Student: Which surface of the Leviviricetes coat protein does this minibinder cover?

Target: MLADPQSVTVNSIAISLPTTTRAVDRSVYTSSDGNSKLSLQHTYAKRIRRVVRWDFRKLAANQFDTTLNQYYSLATYLVFDLPVAGFTAAEVKLQSDGFLAYLAASSYAKITNLLGGET

Starting binder: SEDLKDVDFNDPDDIDKALQKLMDKAKKSGNPQDQIPALQSSGKGPNSPRIMILQGGKYADEFMEAYMKSN

Co-folded model of the target and the binder:
């Protein structure tokens, strides 16, 4: 069970996320301004699926009419989609640690390249 | 959506094809907020684990909703 509150740092700003939903297989942590949200969900059926979701929204000027503001939103997901058997949690963590370290290497250069349209 | 109705979300190849189809549809929309940056690691076959990082707006949300419901 994750601590209350959770914290996510974006652009060097720590965002506090108090718990707003707690259920058996789902929890939600939402910033006080409602603009940031961290969600966890598990499903146990044909496969075991674990999802971490980060939601962000901002209010910004409309590019066609700068006297109007509108919300722009973005969701980011991390998914573990696992068979019911064959892999322990420790084995899965080792693979995800390696994958995340690969993505983080060289100041997240792989993320920068992906967002620039490189394959 | 129609792009997702016949997808077998327990088949890694179907998952890959469906995601690519939505990424292509999002590029054709011309709206940058529809883009779906994605990075993933998966083995072959139905018993392979998948680790996926996916980002975006409405198409990403539609994909994830169908993905989780299909289980």
């Amino acid at each position: 069970m994750l601590a209350d509150p959770q914290s996510v740092t974006v652009n060097s700003i720590a965002i506090s996320l108090p718990t707003t939903t707690r259920a058996v297989d789902r929890s939600v942590y939402t910033s006080s301004d409602g603009n940031s949200k961290l969600s966890l969900q598990h499903t146990y059926a044909k496969r075991i699926r674990r999802v971490v979701r980060w939601d962000f929204r901002k209010l910004a000027a409309n590019q066609f009419d700068t006297t109007l503001n509108q919300y722009y939103s973005l969701a980011t997901y991390l998914v573990f989609d696992l068979p019911v058997a064959g892999f322990t949690a420790a084995e899965v963590k080792l693979q995800s640690d390696g994958f995340l370290a690969y993505l983080a290497a060289s100041s997240y250069a792989k993320i920068t390249n992906l967002l620039g349209g490189e394959t | 959506s129609e792009d997702l109705k016949d997808v077998d979300f327990n088949d890694p190849d179907d998952i890959d094809k469906a995601l690519q189809k939505l990424m292509d549809k999002a590029k054709k929309s011309g709206n940058p907020q529809d883009q779906i940056p994605a990075l993933q690691s998966s083995g072959k076959g139905p018993n392979s684990p998948r680790i996926m990082i996916l980002q975006g707006g409405k198409y990403a949300d539609e994909f994830m909703e169908a993905y989780m419901k299909s289980n």

Tutor: It pairs with an edge strand of the target's sheet and covers the sheet face and nearby helices. All structures and outcomes here come from computation, not experiment. Substituted residues are the binder's; their contact partners are the target's.

Student: What do S41->G, P49->D, R50->E and N71->H do?

Tutor: S41 grazes F99, P49 rests on P83 and F87, R50 pairs backbones with D81, and N71 hydrogen-bonds to T43, K46 and R47. This mutant is expected to be a much weaker binder than the start, our baseline. No reliable pose emerges, so the cause is unclear.

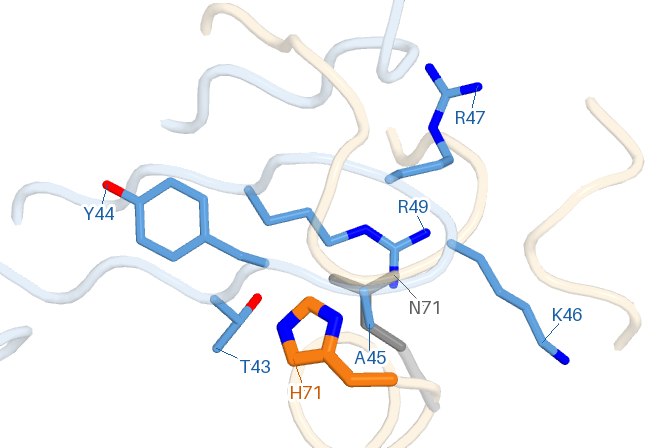
N71->H with target T43, K46 and R47, showing the old side chain in gray, the new in orange and the target in blue. In every panel, a dashed line is a polar contact in that particular model; only those that persist from model to model count as bonds in the text.

Student: And F9->M with M64->L?

Tutor: F9's backbone bonds to R49, and M64 lies against V51, Y77 and V79. The pair is predicted to destabilize the complex greatly, leaving its geometry uncertain. Branched leucine may fit the sheet less well than flexible methionine.

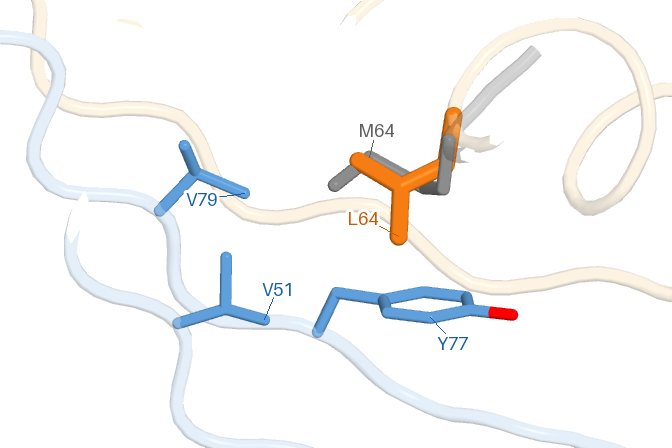
M64->L with target V51, Y77 and V79.

Student: What about S41->V and I53->L?

Tutor: S41 skims F99, while I53 contacts L78. The mutant is expected to be a stronger binder and becomes the baseline. V41 packs against F99, whereas L53 makes only light contacts. Replacing a hydroxyl with hydrocarbon beside an aromatic ring plausibly helps, though neither substitution is tested alone.

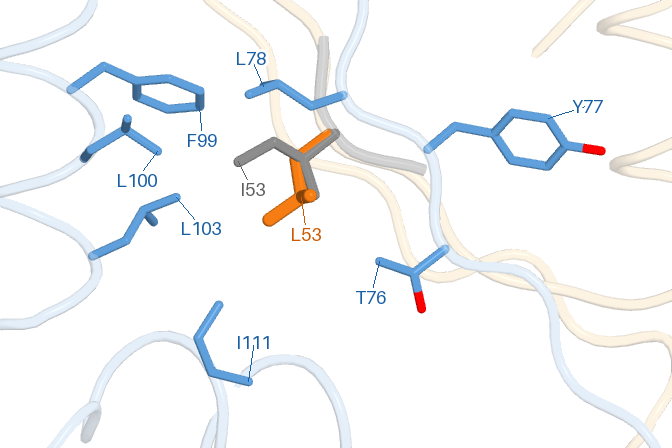
I53->L with target L78, L103 and I111.

Student: How do P37->T, N47->D and G57->V fare?

Tutor: P37 sits on L114 and L115, N47 brushes R47, P83 and F87, and G57 has no lasting partner. Together they are predicted to stabilize the complex, and all carry forward. V57 now meets L74, perhaps burying enough nonpolar surface to offset T37's looser contacts.

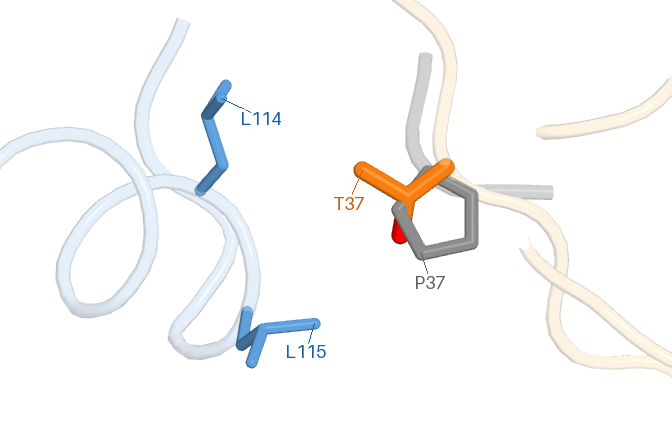
P37->T with target L114 and L115.

Student: And N10->D, G56->L, A60->L and M68->R?

Tutor: N10 hydrogen-bonds to R49, G56 pairs with A75, A60 grazes Y77, and M68 covers T43, R49 and V51. The result is expected to be a far weaker binder, with no dependable pose. Repulsion between the new arginine and target R49 could contribute.

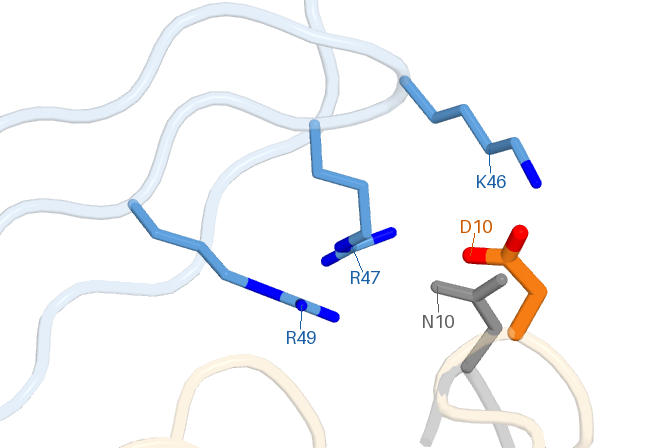
N10->D with target K46, R47 and R49.

Student: What of N10->S, P49->A and N71->Q?

Tutor: N10 bonds to R49, P49 contacts P83 and F87, and N71 holds the loop around K46. This set is predicted to destabilize the complex severely. Its placement is unresolved, but alanine offers less packing surface, and glutamine may overreach asparagine's hydrogen bonds.

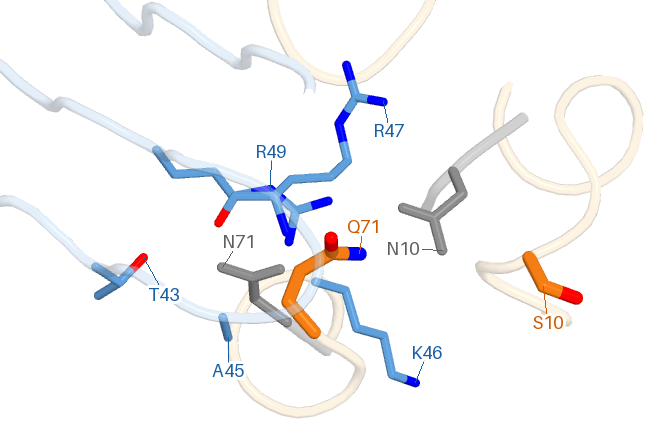
N71->Q and N10->S with target T43, K46, R47 and R49.

Student: Suppose we take Q55->E, M68->A and S70->M.

Tutor: Q55 hydrogen-bonds to T76 and S70 to R49, while M68 spans T43, R49 and V51. That mutant is expected to be a much weaker binder and cannot be placed confidently. Alanine may leave a gap, and methionine lacks serine's bonding hydroxyl.

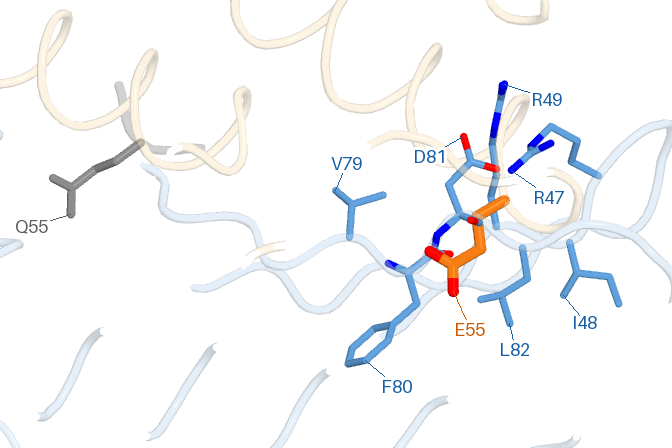
Q55->E with target R49, V79 and D81.

Student: And I51->T with M64->V?

Tutor: I51 nestles against Q95, S96 and F99, and M64 against V51, Y77 and V79. These substitutions are predicted to destabilize the complex sharply. No trustworthy structure results, though both shrink hydrophobic side chains that probably fill space at the interface.

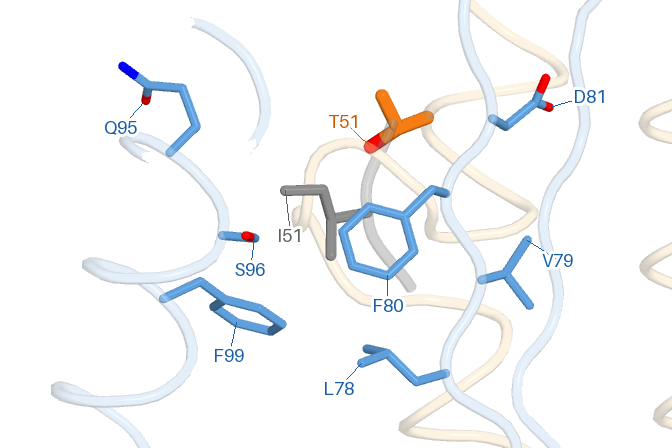
I51->T with target Q95, S96 and F99.

Student: What happens with F9->Y, M52->Y, L53->I and G56->H?

Tutor: F9, M52 and G56 bond through their backbones to R49, V79 and A75, respectively; L53 lightly touches T76, Y77, L103 and I111. This is expected to be a far weaker binder. Strand pairing survives, I53 meets L78 and F99, and H56 bonds to Y77. However, binder Y9 and D61 lose the bonds to R49 and Y77, so histidine may be displacing a useful partner.

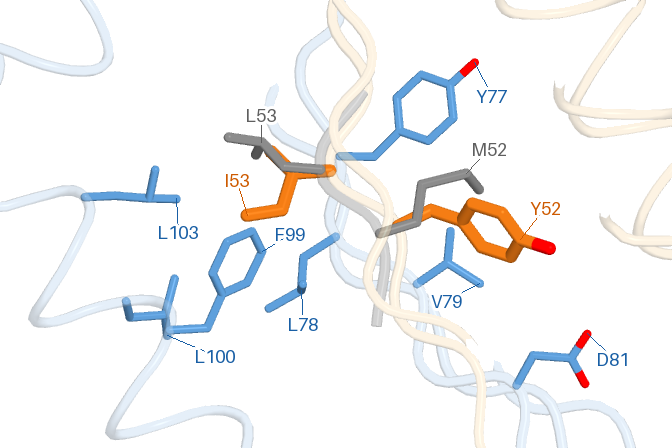
M52->Y and L53->I with target L78, V79 and F99.

Student: How about D47->I, S48->M and P49->M?

Tutor: D47 skims R47, P83 and F87, S48's backbone bonds to R47, and P49 leans on P83 and F87. The change is predicted to destabilize the complex greatly, with no settled pose. Losing three turn-friendly residues may reshape this binder loop.

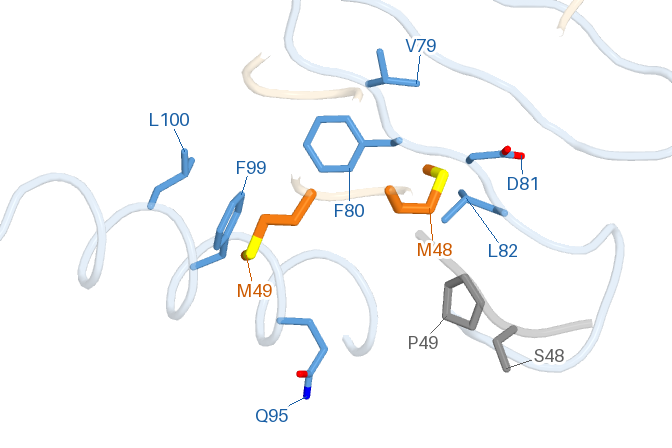
P49->M and S48->M with target F80, D81 and F99.

Student: And L54->H with M68->W?

Tutor: L54 pairs with and lies against Y77; M68 contacts T43, R49 and V51. The mutant is expected to be a much weaker binder. Its arrangement is uncertain, but histidine may be too polar here, or tryptophan too bulky.

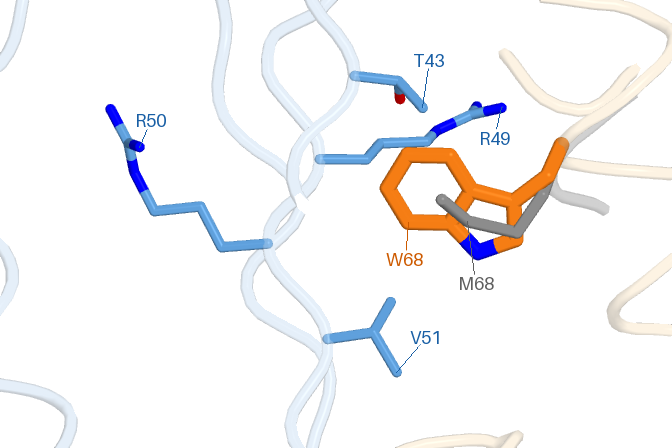
M68->W with target T43, R49 and V51.

Student: What do L39->M, S48->L, M64->H and N71->D give?

Tutor: L39 touches L114, S48 bonds to R47, M64 covers V51, Y77 and V79, and N71 grips the K46 loop. They are predicted to destabilize the complex heavily, and no credible pose remains. Possibly histidine suits the nonpolar patch poorly, or asparagine's hydrogen-bond donor is missed.

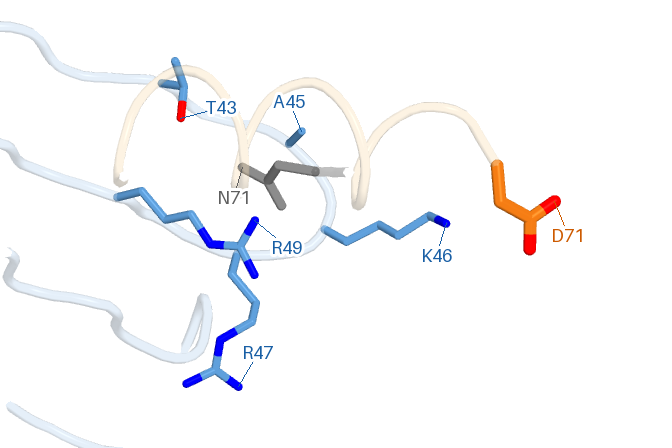
N71->D with target T43, K46 and R47.

Student: And Q35->P, E65->D and Y67->L?

Tutor: Only Y67 has steady partners, R49, V79 and D81. This mutant is expected to be a stronger binder and takes over as baseline. L67 keeps only the packing and backbone bond with R49. Binder R50 no longer sits near target R47 and R49, which may ease repulsion, but the contacts do not clearly explain the gain.

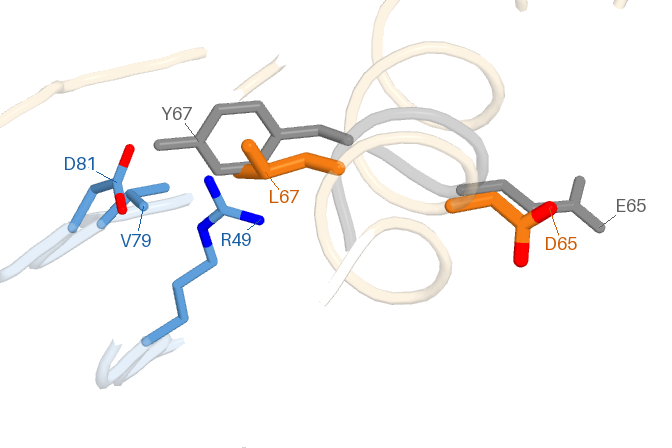
Y67->L and E65->D with target R49, V79 and D81.

Student: What about L39->M, A60->V, L67->K and N71->Q?

Tutor: L39 meets L103 and L114, A60 brushes Y77, L67 rests on R49, and N71 bonds to T43 and R47. The combination is predicted to destabilize the complex severely. Without a reliable pose, lysine repelling target R49 is only one possibility.

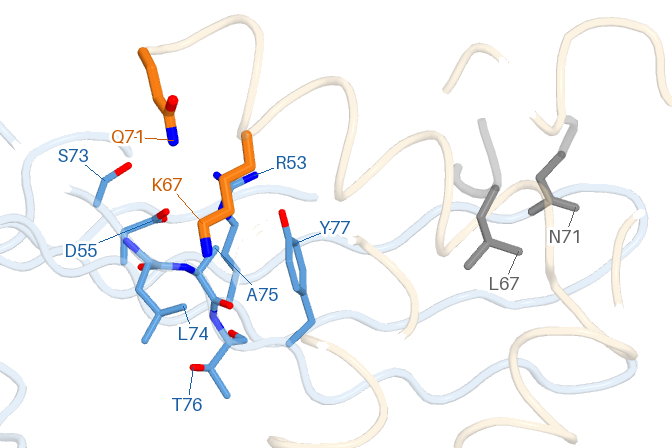
N71->Q and L67->K with target R53, A75 and Y77.

Student: How do I15->V, I36->F, L39->M and R50->S compare?

Tutor: I15 grazes D81, I36 has no steady partner, L39 contacts L103 and L114, and R50 pairs with D81. They are predicted to stabilize the complex and join the baseline. M39 additionally reaches F99, while S50 keeps the backbone pairing and removes a positive charge near target arginines. Either could help, and L39->M's earlier setbacks probably reflect its companions.

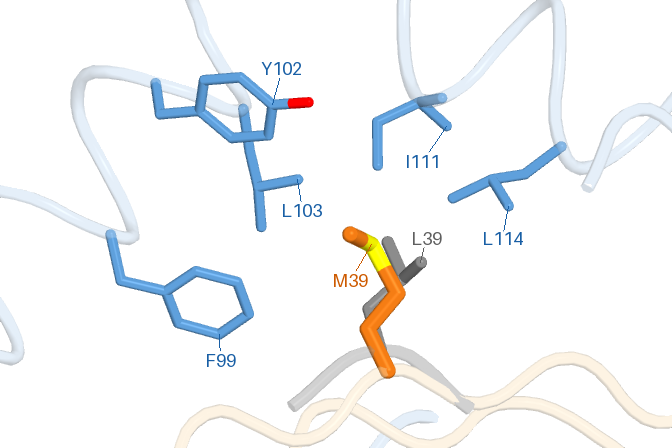
L39->M with target F99, L103 and L114.

Student: And K27->F, Q33->R and G56->N?

Tutor: K27 skims G117, Q33 lies on Y72, and G56 pairs with A75. The result is expected to be a far weaker binder. N56 still pairs, but F27 and R33 find no lasting contacts. Losing the Y72 contact or glycine's flexibility might matter.

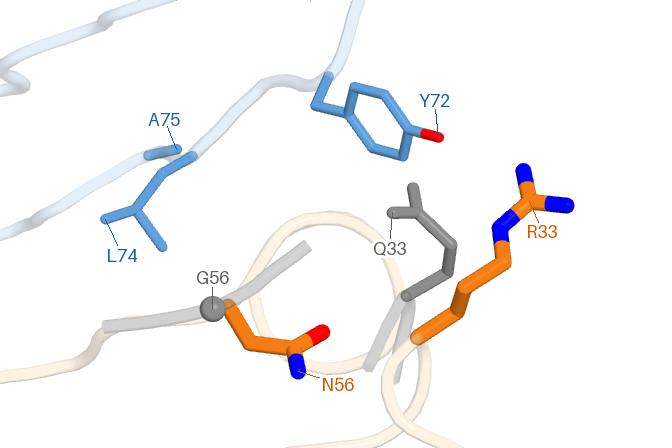
G56->N and Q33->R with target Y72, L74 and A75.

Student: What of N10->Q, L54->I, A60->V and M64->V?

Tutor: N10 bonds to R47; L54, M64 and, lightly, A60 surround Y77. This set is predicted to destabilize the complex greatly. Q10 trades its bonds for contact with K46, I54 keeps only backbone pairing, and V64 loses V51 and V79. V60 packs against Y77, apparently without compensating.

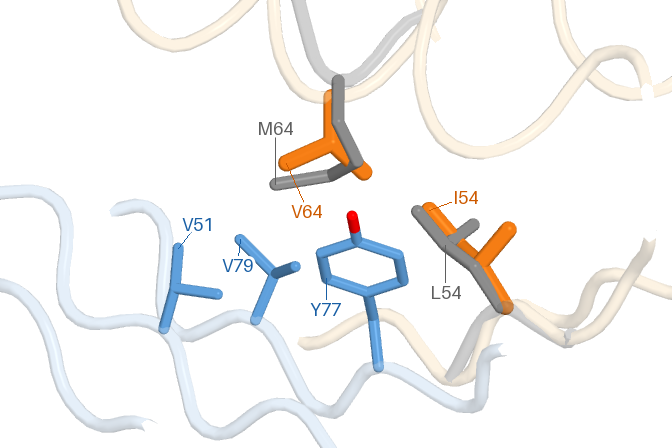
L54->I and M64->V with target V51, Y77 and V79.

Student: And Q33->E, L53->I and V57->T?

Tutor: Q33 contacts Y72, L53 brushes F99 and nearby residues, and V57 meets L74. Predicted stability is about unchanged, so the baseline stays. E33 retains Y72 and I53 packs against F99, perhaps balancing the contacts lost between position 57 and L74, and between binder M39 and F99.

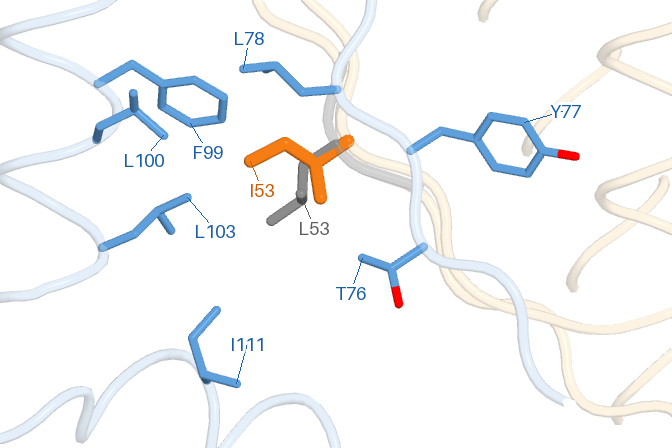
L53->I with target L78, F99 and L103.

Student: What about Q33->M, S50->T and I51->T?

Tutor: Q33 touches Y72, S50 pairs with D81, and I51 sits among F80, Q95, S96 and F99. The mutant is expected to be a much weaker binder, with no convincing pose. Threonine may again be too small and polar at position 51.

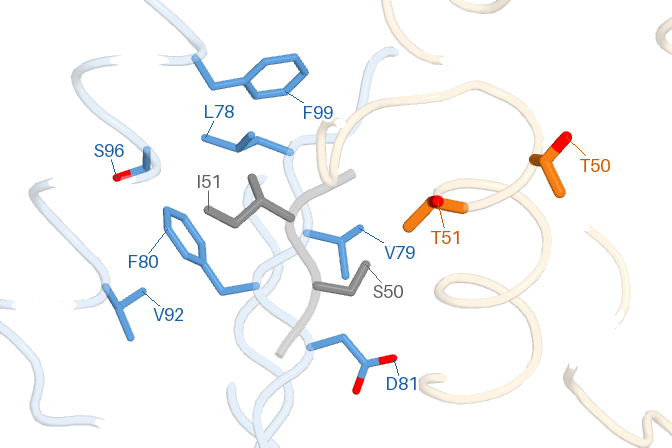
I51->T and S50->T with target F80, D81, S96 and F99.

Student: Which design is best overall?

Tutor: The baseline carrying I15->V, Q35->P, I36->F, P37->T, L39->M, S41->V, N47->D, R50->S, I53->L, G57->V, E65->D and Y67->L. It is expected to be a far stronger binder than the start, with a confidently modelled interface.

Final binder: SEDLKDVDFNDPDDVDKALQKLMDKAKKSGNPQDPFTAMQVSGKGPDSPSIMLLQGVKYADEFMDALMKSN

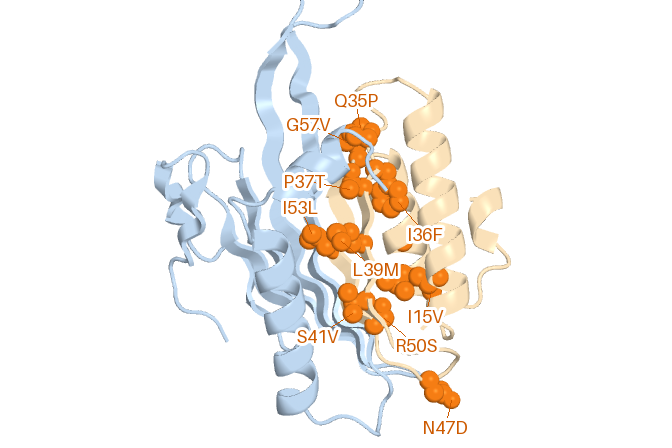
The final complex, with the target pale blue, the binder pale orange and side chains that differ from the start as orange spheres.

Student: So what does this target want?

Tutor: The predictions favor a binder strand whose positions 50, 52, 54 and 56 pair with target D81, V79, Y77 and A75. Around it they favor hydrophobic side chains: binder M39, V41 and I51 against F99, P49 against P83 and F87, V57 against L74, and L54, M64 and M68 across the sheet. At the rim, they favor binder D61 forming a salt bridge with R53, and neutral polar N10, S70 and N71 bonding around R47 and R49.

Because substitutions come in groups, individual rules are tentative. Still, the predictions argue against polarity at binder position 51, bulk at 56, positive charge near target R49, and replacing binder P49, M64, M68 or N71.